Interviewer: The target is the GTP-binding protein EngA from Bacilli: MSAKERTRLRTLFPYINEASENHKKRVQSSTLNEVVTDAISMNPTPTDKGRRLNVFYATQVAIEPPTFVVFVNDVELMHFSYKRYLENQIRAAFGFEGTPIHIIARKRN

The starting nanobody, numbered sequentially along its chain, is: QLQLVESGGGLVQAGGSMRLSCAASRNIEQYEVGWHRQAPGKQRELVAKILLEFPEYADSVKGRFTISRDNTKNTVYLQMNSLKVEDTAVYYCAAKDLEYDRTYWGQGTQVTVSS

Structure prediction before any mutation:
Amino acid sequence: MSAKERTRLRTLFPYINEASENHKKRVQSSTLNEVVTDAISMNPTPTDKGRRLNVFYATQVAIEPPTFVVFVNDVELMHFSYKRYLENQIRAAFGFEGTPIHIIARKRN
Amino acid sequence: QLQLVESGGGLVQAGGSMRLSCAASRNIEQYEVGWHRQAPGKQRELVAKILLEFPEYADSVKGRFTISRDNTKNTVYLQMNSLKVEDTAVYYCAAKDLEYDRTYWGQGTQVTVSS
Repeated sequence: MSAKERTRLRTLFPYINEASENHKKRVQSSTLNEVVTDAISMNPTPTDKGRRLNVFYATQVAIEPPTFVVFVNDVELMHFSYKRYLENQIRAAFGFEGTPIHIIARKRN
Repeated sequence: QLQLVESGGGLVQAGGSMRLSCAASRNIEQYEVGWHRQAPGKQRELVAKILLEFPEYADSVKGRFTISRDNTKNTVYLQMNSLKVEDTAVYYCAAKDLEYDRTYWGQGTQVTVSS
């Protein structure tokens, strides 16, 4: 097995081992914000009444269940379908499959 | 730009209580604010932090310490109960601007727990 293959196996094993502990997992805010930024680049935020949802940053505020606060320009622009999209992107990126997660939008002051 | 000033430290007997205050020079409602401590010869460690309504505590202080804040006064509090000698440290207030990943620190206040 090459050194490159051993590196890939080490990357995969933490995800496999953490699947049964998903509801207790904490993610780094820098990595969370990269995931959110990438999710928005793939599927732009919605517009409504001439305004676009802007997401300024996100952070994890709880476990059991994993709960994330997303700071936005206007909470009413965080439509249900877009909230589900972000939940699915976060769930896939950090291995929260089979675990309820919560996104709470807050207006940035 | 953001200044933090701790107060309330001092000498206390084991089993006693003490309340620390941290006054901020600006609104910190959406900052992650909290308390760290550093005992002699040890690294600085998180004690408690709060963002919005969501507090978090180090395992060593759960059930004994309570973080709270008064946003009208830009002040964060740490209520410390059932104090132990191992709680002796310099306690630092911290406020983190999560959007720009910038942390502001106070100068610290000494807490000494005598047996």

All structures and outcomes here are computed predictions, not measurements.

The first trial makes L51S and L52H in the binder's CDR2. L51 rests against target V61, and L52 against target V69, F71 and R106. Is predicted binding lost?

Designer: Yes, it declines sharply. The variant has no reliable pose, so its contacts are unknown. Putting polar side chains on a largely hydrophobic patch is a plausible cause.

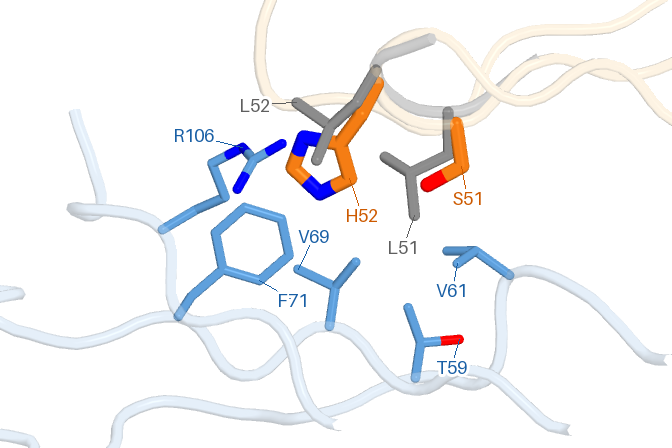
L51S and L52H, overlaid on the earlier pose, with old side chains in gray, new ones in orange, and target V61, V69, F71 and R106 in blue. Here and below, any dashes link polar atoms that lie close in one sampled model; the description keeps to bonds found in a majority of the models.

Interviewer: Next come E29Y, F54L and E99L. E29 in CDR1 grazes target N109, F54 in CDR2 contacts target V61, and E99 in CDR3 lies against target Y57 and salt-bridges R108. Improvement or regression?

Designer: A large predicted regression, again without a dependable pose. Losing the salt bridge or the aromatic ring could be responsible, but the swaps can't be separated.

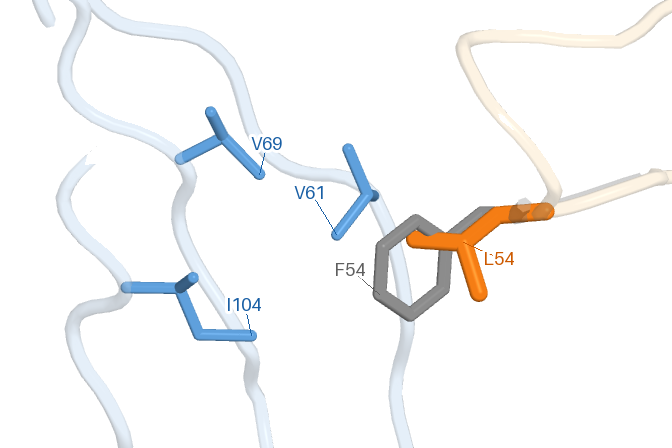
F54L, overlaid on the earlier pose, beside target V61, V69 and I104.

Interviewer: Take Q30D, Y31F and L98F. In CDR1, Q30 touches target F71, R108 and N109 and hydrogen-bonds to the backbone of K107 and N109, while Y31 has no lasting contact. L98 in CDR3 meets target Y57 and T59. Is the modelled complex more or less stable?

Designer: Less stable. D30 touches target R108 and makes a backbone hydrogen bond to Y57, but loses glutamine's bonds, perhaps because aspartate is shorter and its side chain cannot donate them. F98 keeps leucine's partners, F31 stays unengaged, and binder E99 leaves target Y57.

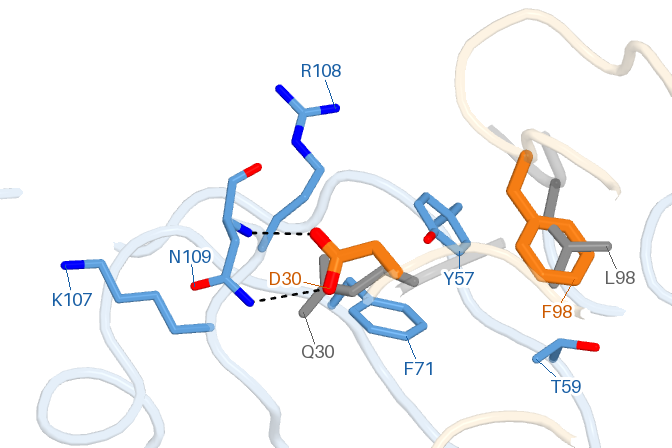
Q30D and L98F with target Y57, T59, F71 and K107 through N109.

Interviewer: L52M and F54I replace the leucine on target V69, F71 and R106 and the ring on target V61. Better, worse or the same?

Designer: Far worse in the prediction, with no convincing placement. Both replacements are hydrophobic, which suggests that shape matters here as well as greasiness.

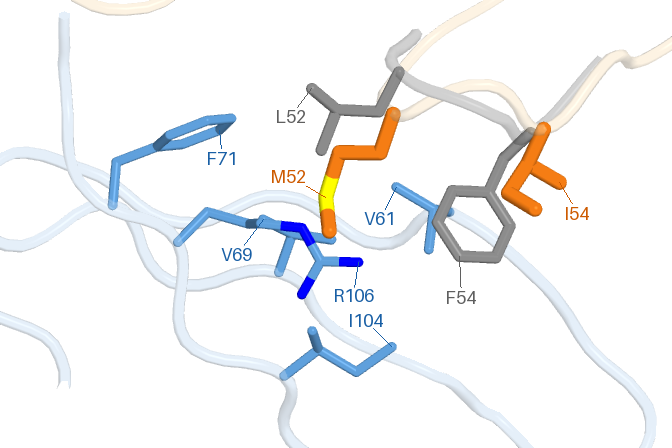
L52M and F54I, superimposed on the earlier pose, near target V61, V69, F71 and I104.

Interviewer: What do you expect from E29L, L52R and F54V? E29 brushes target N109, while L52 and F54 cover the target's V61, V69 and F71 patch.

Designer: Probably much weaker binding. No trustworthy pose emerges. Arginine would bring positive charge onto nonpolar surface near target R106, and valine would cover less than phenylalanine; either could hurt.

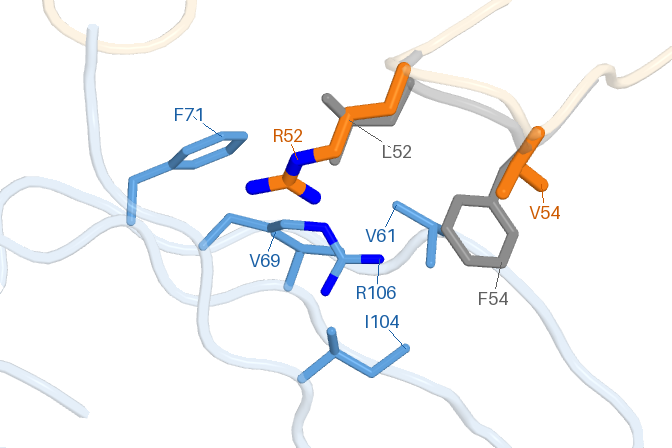
L52R and F54V, overlaid on the earlier pose, with target V61, V69, F71 and R106.

Interviewer: L52E and E99L change the leucine on target V69, F71 and R106 and the glutamate paired with target R108. Is this a worse binder than the incumbent?

Designer: Yes, far worse by prediction, and its placement is uncertain. Glutamate might pair with target R106, but that seems a poor trade for leucine's packing and an existing salt bridge. The starting design remains the incumbent.

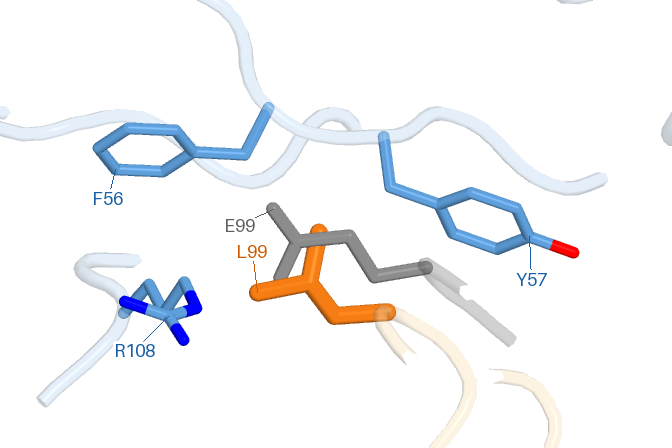
E99L with target F56, Y57 and R108.

Interviewer: P55A in CDR2 and D101Q in CDR3 replace residues with no consistent target contact. Is predicted binding lost?

Designer: No, it's gained, and both swaps enter the incumbent. A55 still makes no steady contact, and Q101 only grazes target S29, so contacts don't explain the gain. Altered loop flexibility or the removal of a negative charge might.

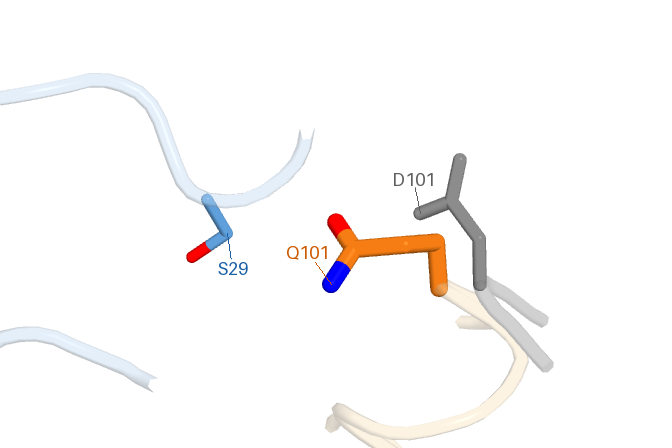
D101Q beside target S29.

Interviewer: Now Q30D, L52R and E53W. Q30 bonds to the target backbone at K107 and N109, L52 sits on target V69 and F71, and E53 in CDR2 salt-bridges target R106. Improvement or regression?

Designer: A steep predicted regression, with no pose firm enough to read. Plausibly, target R106 loses its acidic partner just as a like charge arrives beside it, while glutamine's hydrogen bonds are also at risk.

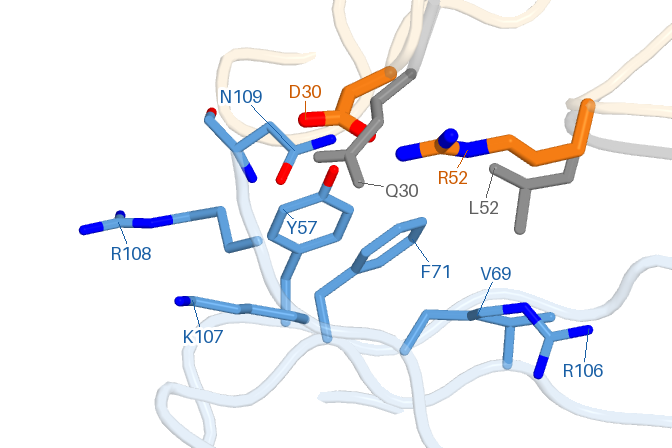
Q30D and L52R, superimposed on the earlier pose, with target V69, F71 and R106 through N109.

Interviewer: Suppose Y31F, L51I and L98P go in. Y31 has no regular partner, L51 contacts target V61, and L98 contacts target Y57 and T59. Is the modelled complex more or less stable?

Designer: More stable, and all three carry forward. F31 remains unengaged, I51 keeps target V61, and P98 keeps only Y57. Elsewhere, binder F54 gains target T67, and binder Q101 hydrogen-bonds to target S29. Branched isoleucine or rigid proline may seat the loops better, though no single swap can take the credit.

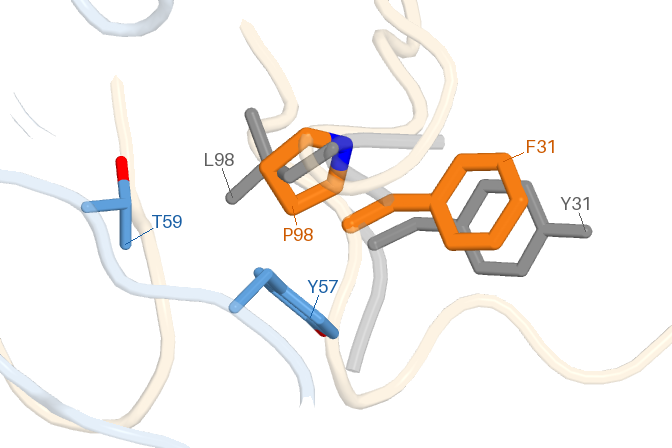
L98P and Y31F with target Y57 and T59.

Interviewer: Consider Q30P, F54W and Q101Y. Q30 holds the target's terminal backbone, F54 now spans target V61, T67 and I104, and Q101 bonds to target S29. Better, worse or the same?

Designer: Predicted to be much worse. P30 retains only target F71, and W54 keeps V61 and I104 but loses T67. Y101 lies against target S29 and S30 and hydrogen-bonds to N33. Those additions apparently cannot offset the losses, which include hydrogen bonds that proline's side chain cannot make.

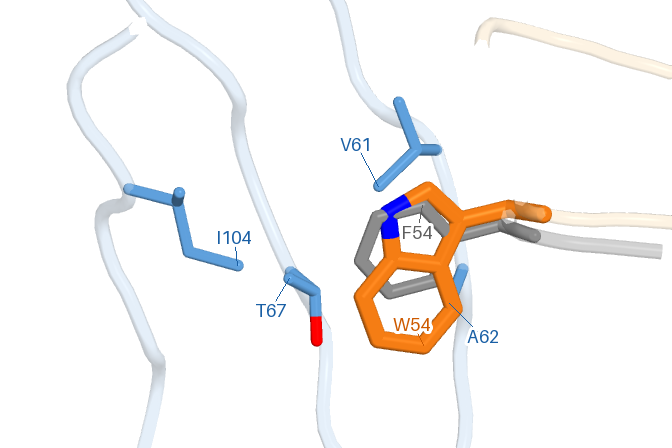
F54W among target V61, A62, T67 and I104.

Interviewer: What should E56D and K96Y do to binding? E56 in CDR2 salt-bridges target R26, and K96 in CDR3 has no persistent contact.

Designer: They are expected to weaken it greatly. D56 keeps the bridge and touches target V61, Y96 meets target Y57, and binder E32 hydrogen-bonds to target T59. But the pose shifts, and binder F54, E99 and Q101 lose target T67, Y57 and S29, respectively. The new contacts seem to come at the expense of the overall fit.

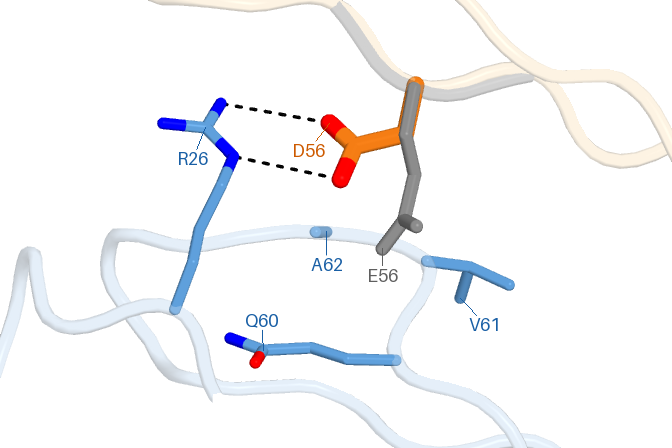
E56D near target R26, Q60, V61 and A62, with the old binder overlaid on the new pose.

Interviewer: P98F and E99Y replace two residues touching target Y57, with E99 also paired to target R108. Is this a worse binder?

Designer: Yes, it is predicted to bind worse. F98 reaches target Y57 and T59, while Y99 leans on R108 without a salt bridge. Binder Q101 also loses its bond to target S29. Aromatic packing may be a poor substitute for the charge pair.

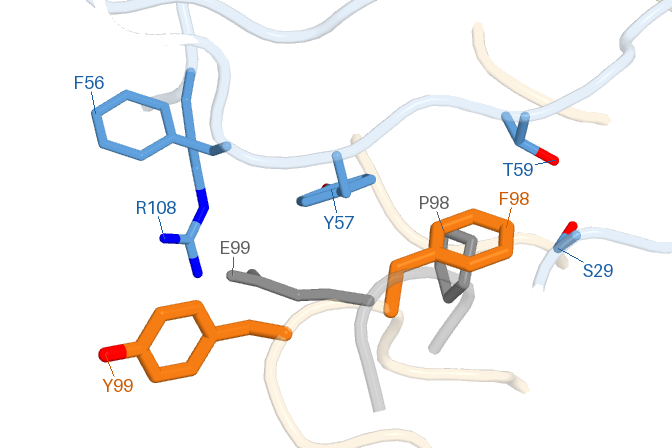
P98F and E99Y with target S29, Y57, T59 and R108.

Interviewer: Q30N and Q101E alter the glutamine bonded to the target's K107 and N109 backbone and the one bonded to target S29. Is predicted binding lost?

Designer: Yes, it declines. N30 touches only target F71, and E101 merely skims target S29 and S30. Asparagine keeps the amide but is one carbon shorter, so reach may matter, although both positions lose hydrogen bonds.

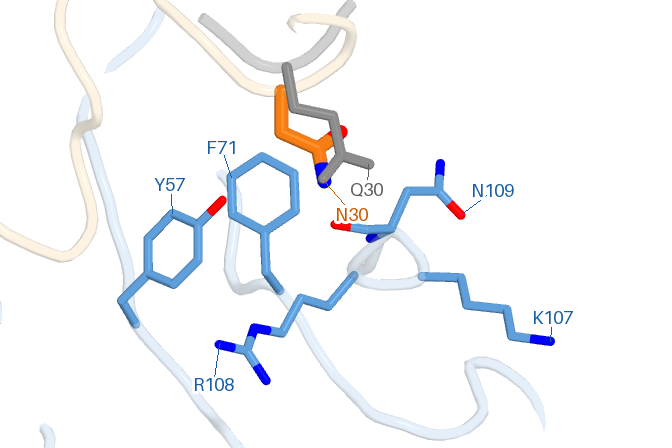
Q30N with target F71, K107, R108 and N109.

Interviewer: Next are I28V and P98M. I28 in CDR1 has no stable contact, and P98 rests on target Y57. Improvement or regression?

Designer: A predicted improvement, and both join the incumbent. V28 remains without a steady partner, while M98 settles against target T59 instead of Y57. Flexible methionine may fit that strand better, or valine may help CDR1 indirectly; the contacts don't decide it.

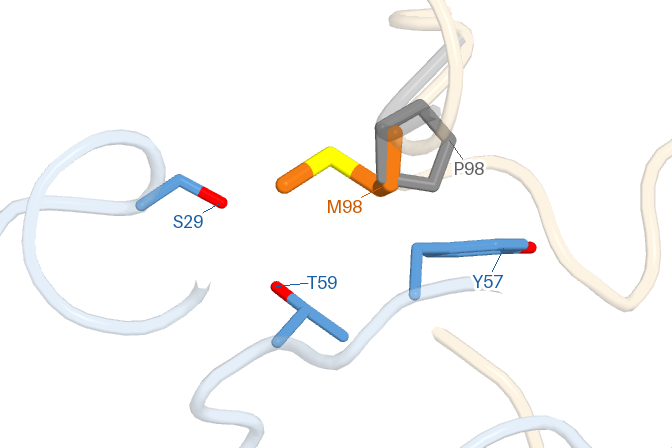
P98M with target S29, Y57 and T59.

Interviewer: I51M and F54M change two residues on target V61, with F54 also covering target T67 and I104. Is the modelled complex more or less stable?

Designer: Much less stable. M51 touches target V61 and F71, and M54 touches V61, A62 and T67 but not I104. Binder L52 loses target F71. The flexible chains may crowd that leucine and fill the patch less neatly.

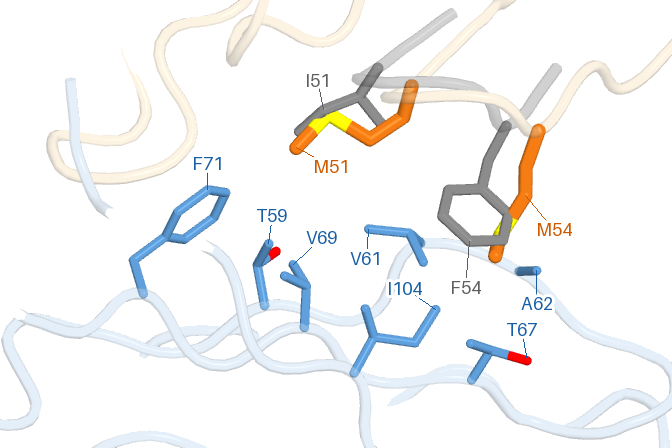
I51M and F54M with target V61, A62, T67, F71 and I104.

Interviewer: Then Q30D, E56T and M98L. Q30 bonds to the target's K107 and N109 backbone, E56 pairs with target R26, and M98 contacts target T59. Is this a worse binder than the incumbent?

Designer: Yes, predicted binding is far worse. D30 keeps target F71 and bonds to N109 but loses K107 and R108, T56 scarcely reaches R26, and L98 keeps T59. Binder E29 gains a hydrogen bond to target N109, and binder L52 regains target R106. The missing salt bridge and backbone bond probably outweigh those gains.

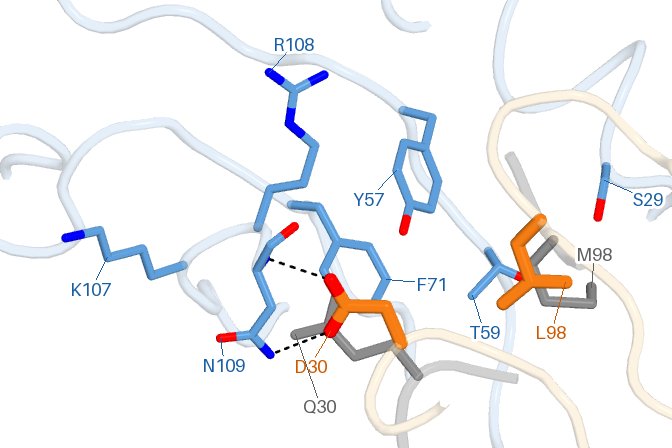
Q30D and M98L with target T59, F71 and K107 through N109.

Interviewer: Which design is best overall?

Designer: The one carrying I28V, Y31F, L51I, P55A, L98M and D101Q. It is predicted to bind far better than the start, with a confidently modelled interface: QLQLVESGGGLVQAGGSMRLSCAASRNVEQFEVGWHRQAPGKQRELVAKIILEFAEYADSVKGRFTISRDNTKNTVYLQMNSLKVEDTAVYYCAAKDMEYQRTYWGQGTQVTVSS

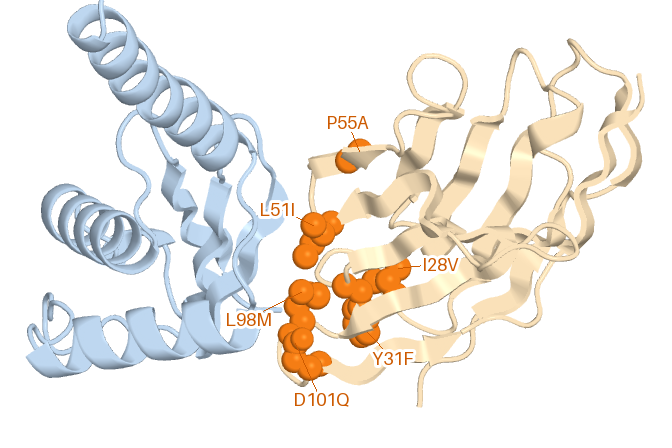
The final complex, with the target in pale blue, the binder in pale orange and side chains that differ from the start as orange spheres.

Interviewer: What does this target want from a binder?

Designer: The predictions favor a closely fitted hydrophobic CDR2: I51 on target V61, L52 on V69 and F71, and the F54 ring on V61, T67 and I104. Around it, they favor binder glutamates E53, E56 and E99, paired with target R106, R26 and R108, respectively. Binder K49 sits near R26 with a like charge, but no trial tests changing it. Binder position 30 seems to need glutamine's length and amide to bond to the target backbone at both K107 and N109. Position 98 is more permissive, with proline and methionine each appearing in improved designs, though phenylalanine does not.

The predictions disfavor variants that replace L52 or F54, even with other hydrophobic residues, shorten Q30, or remove those salt bridges. Every trial combines swaps, so these preferences are inferences, but each gain leaves those anchors intact and adjusts the residues around them.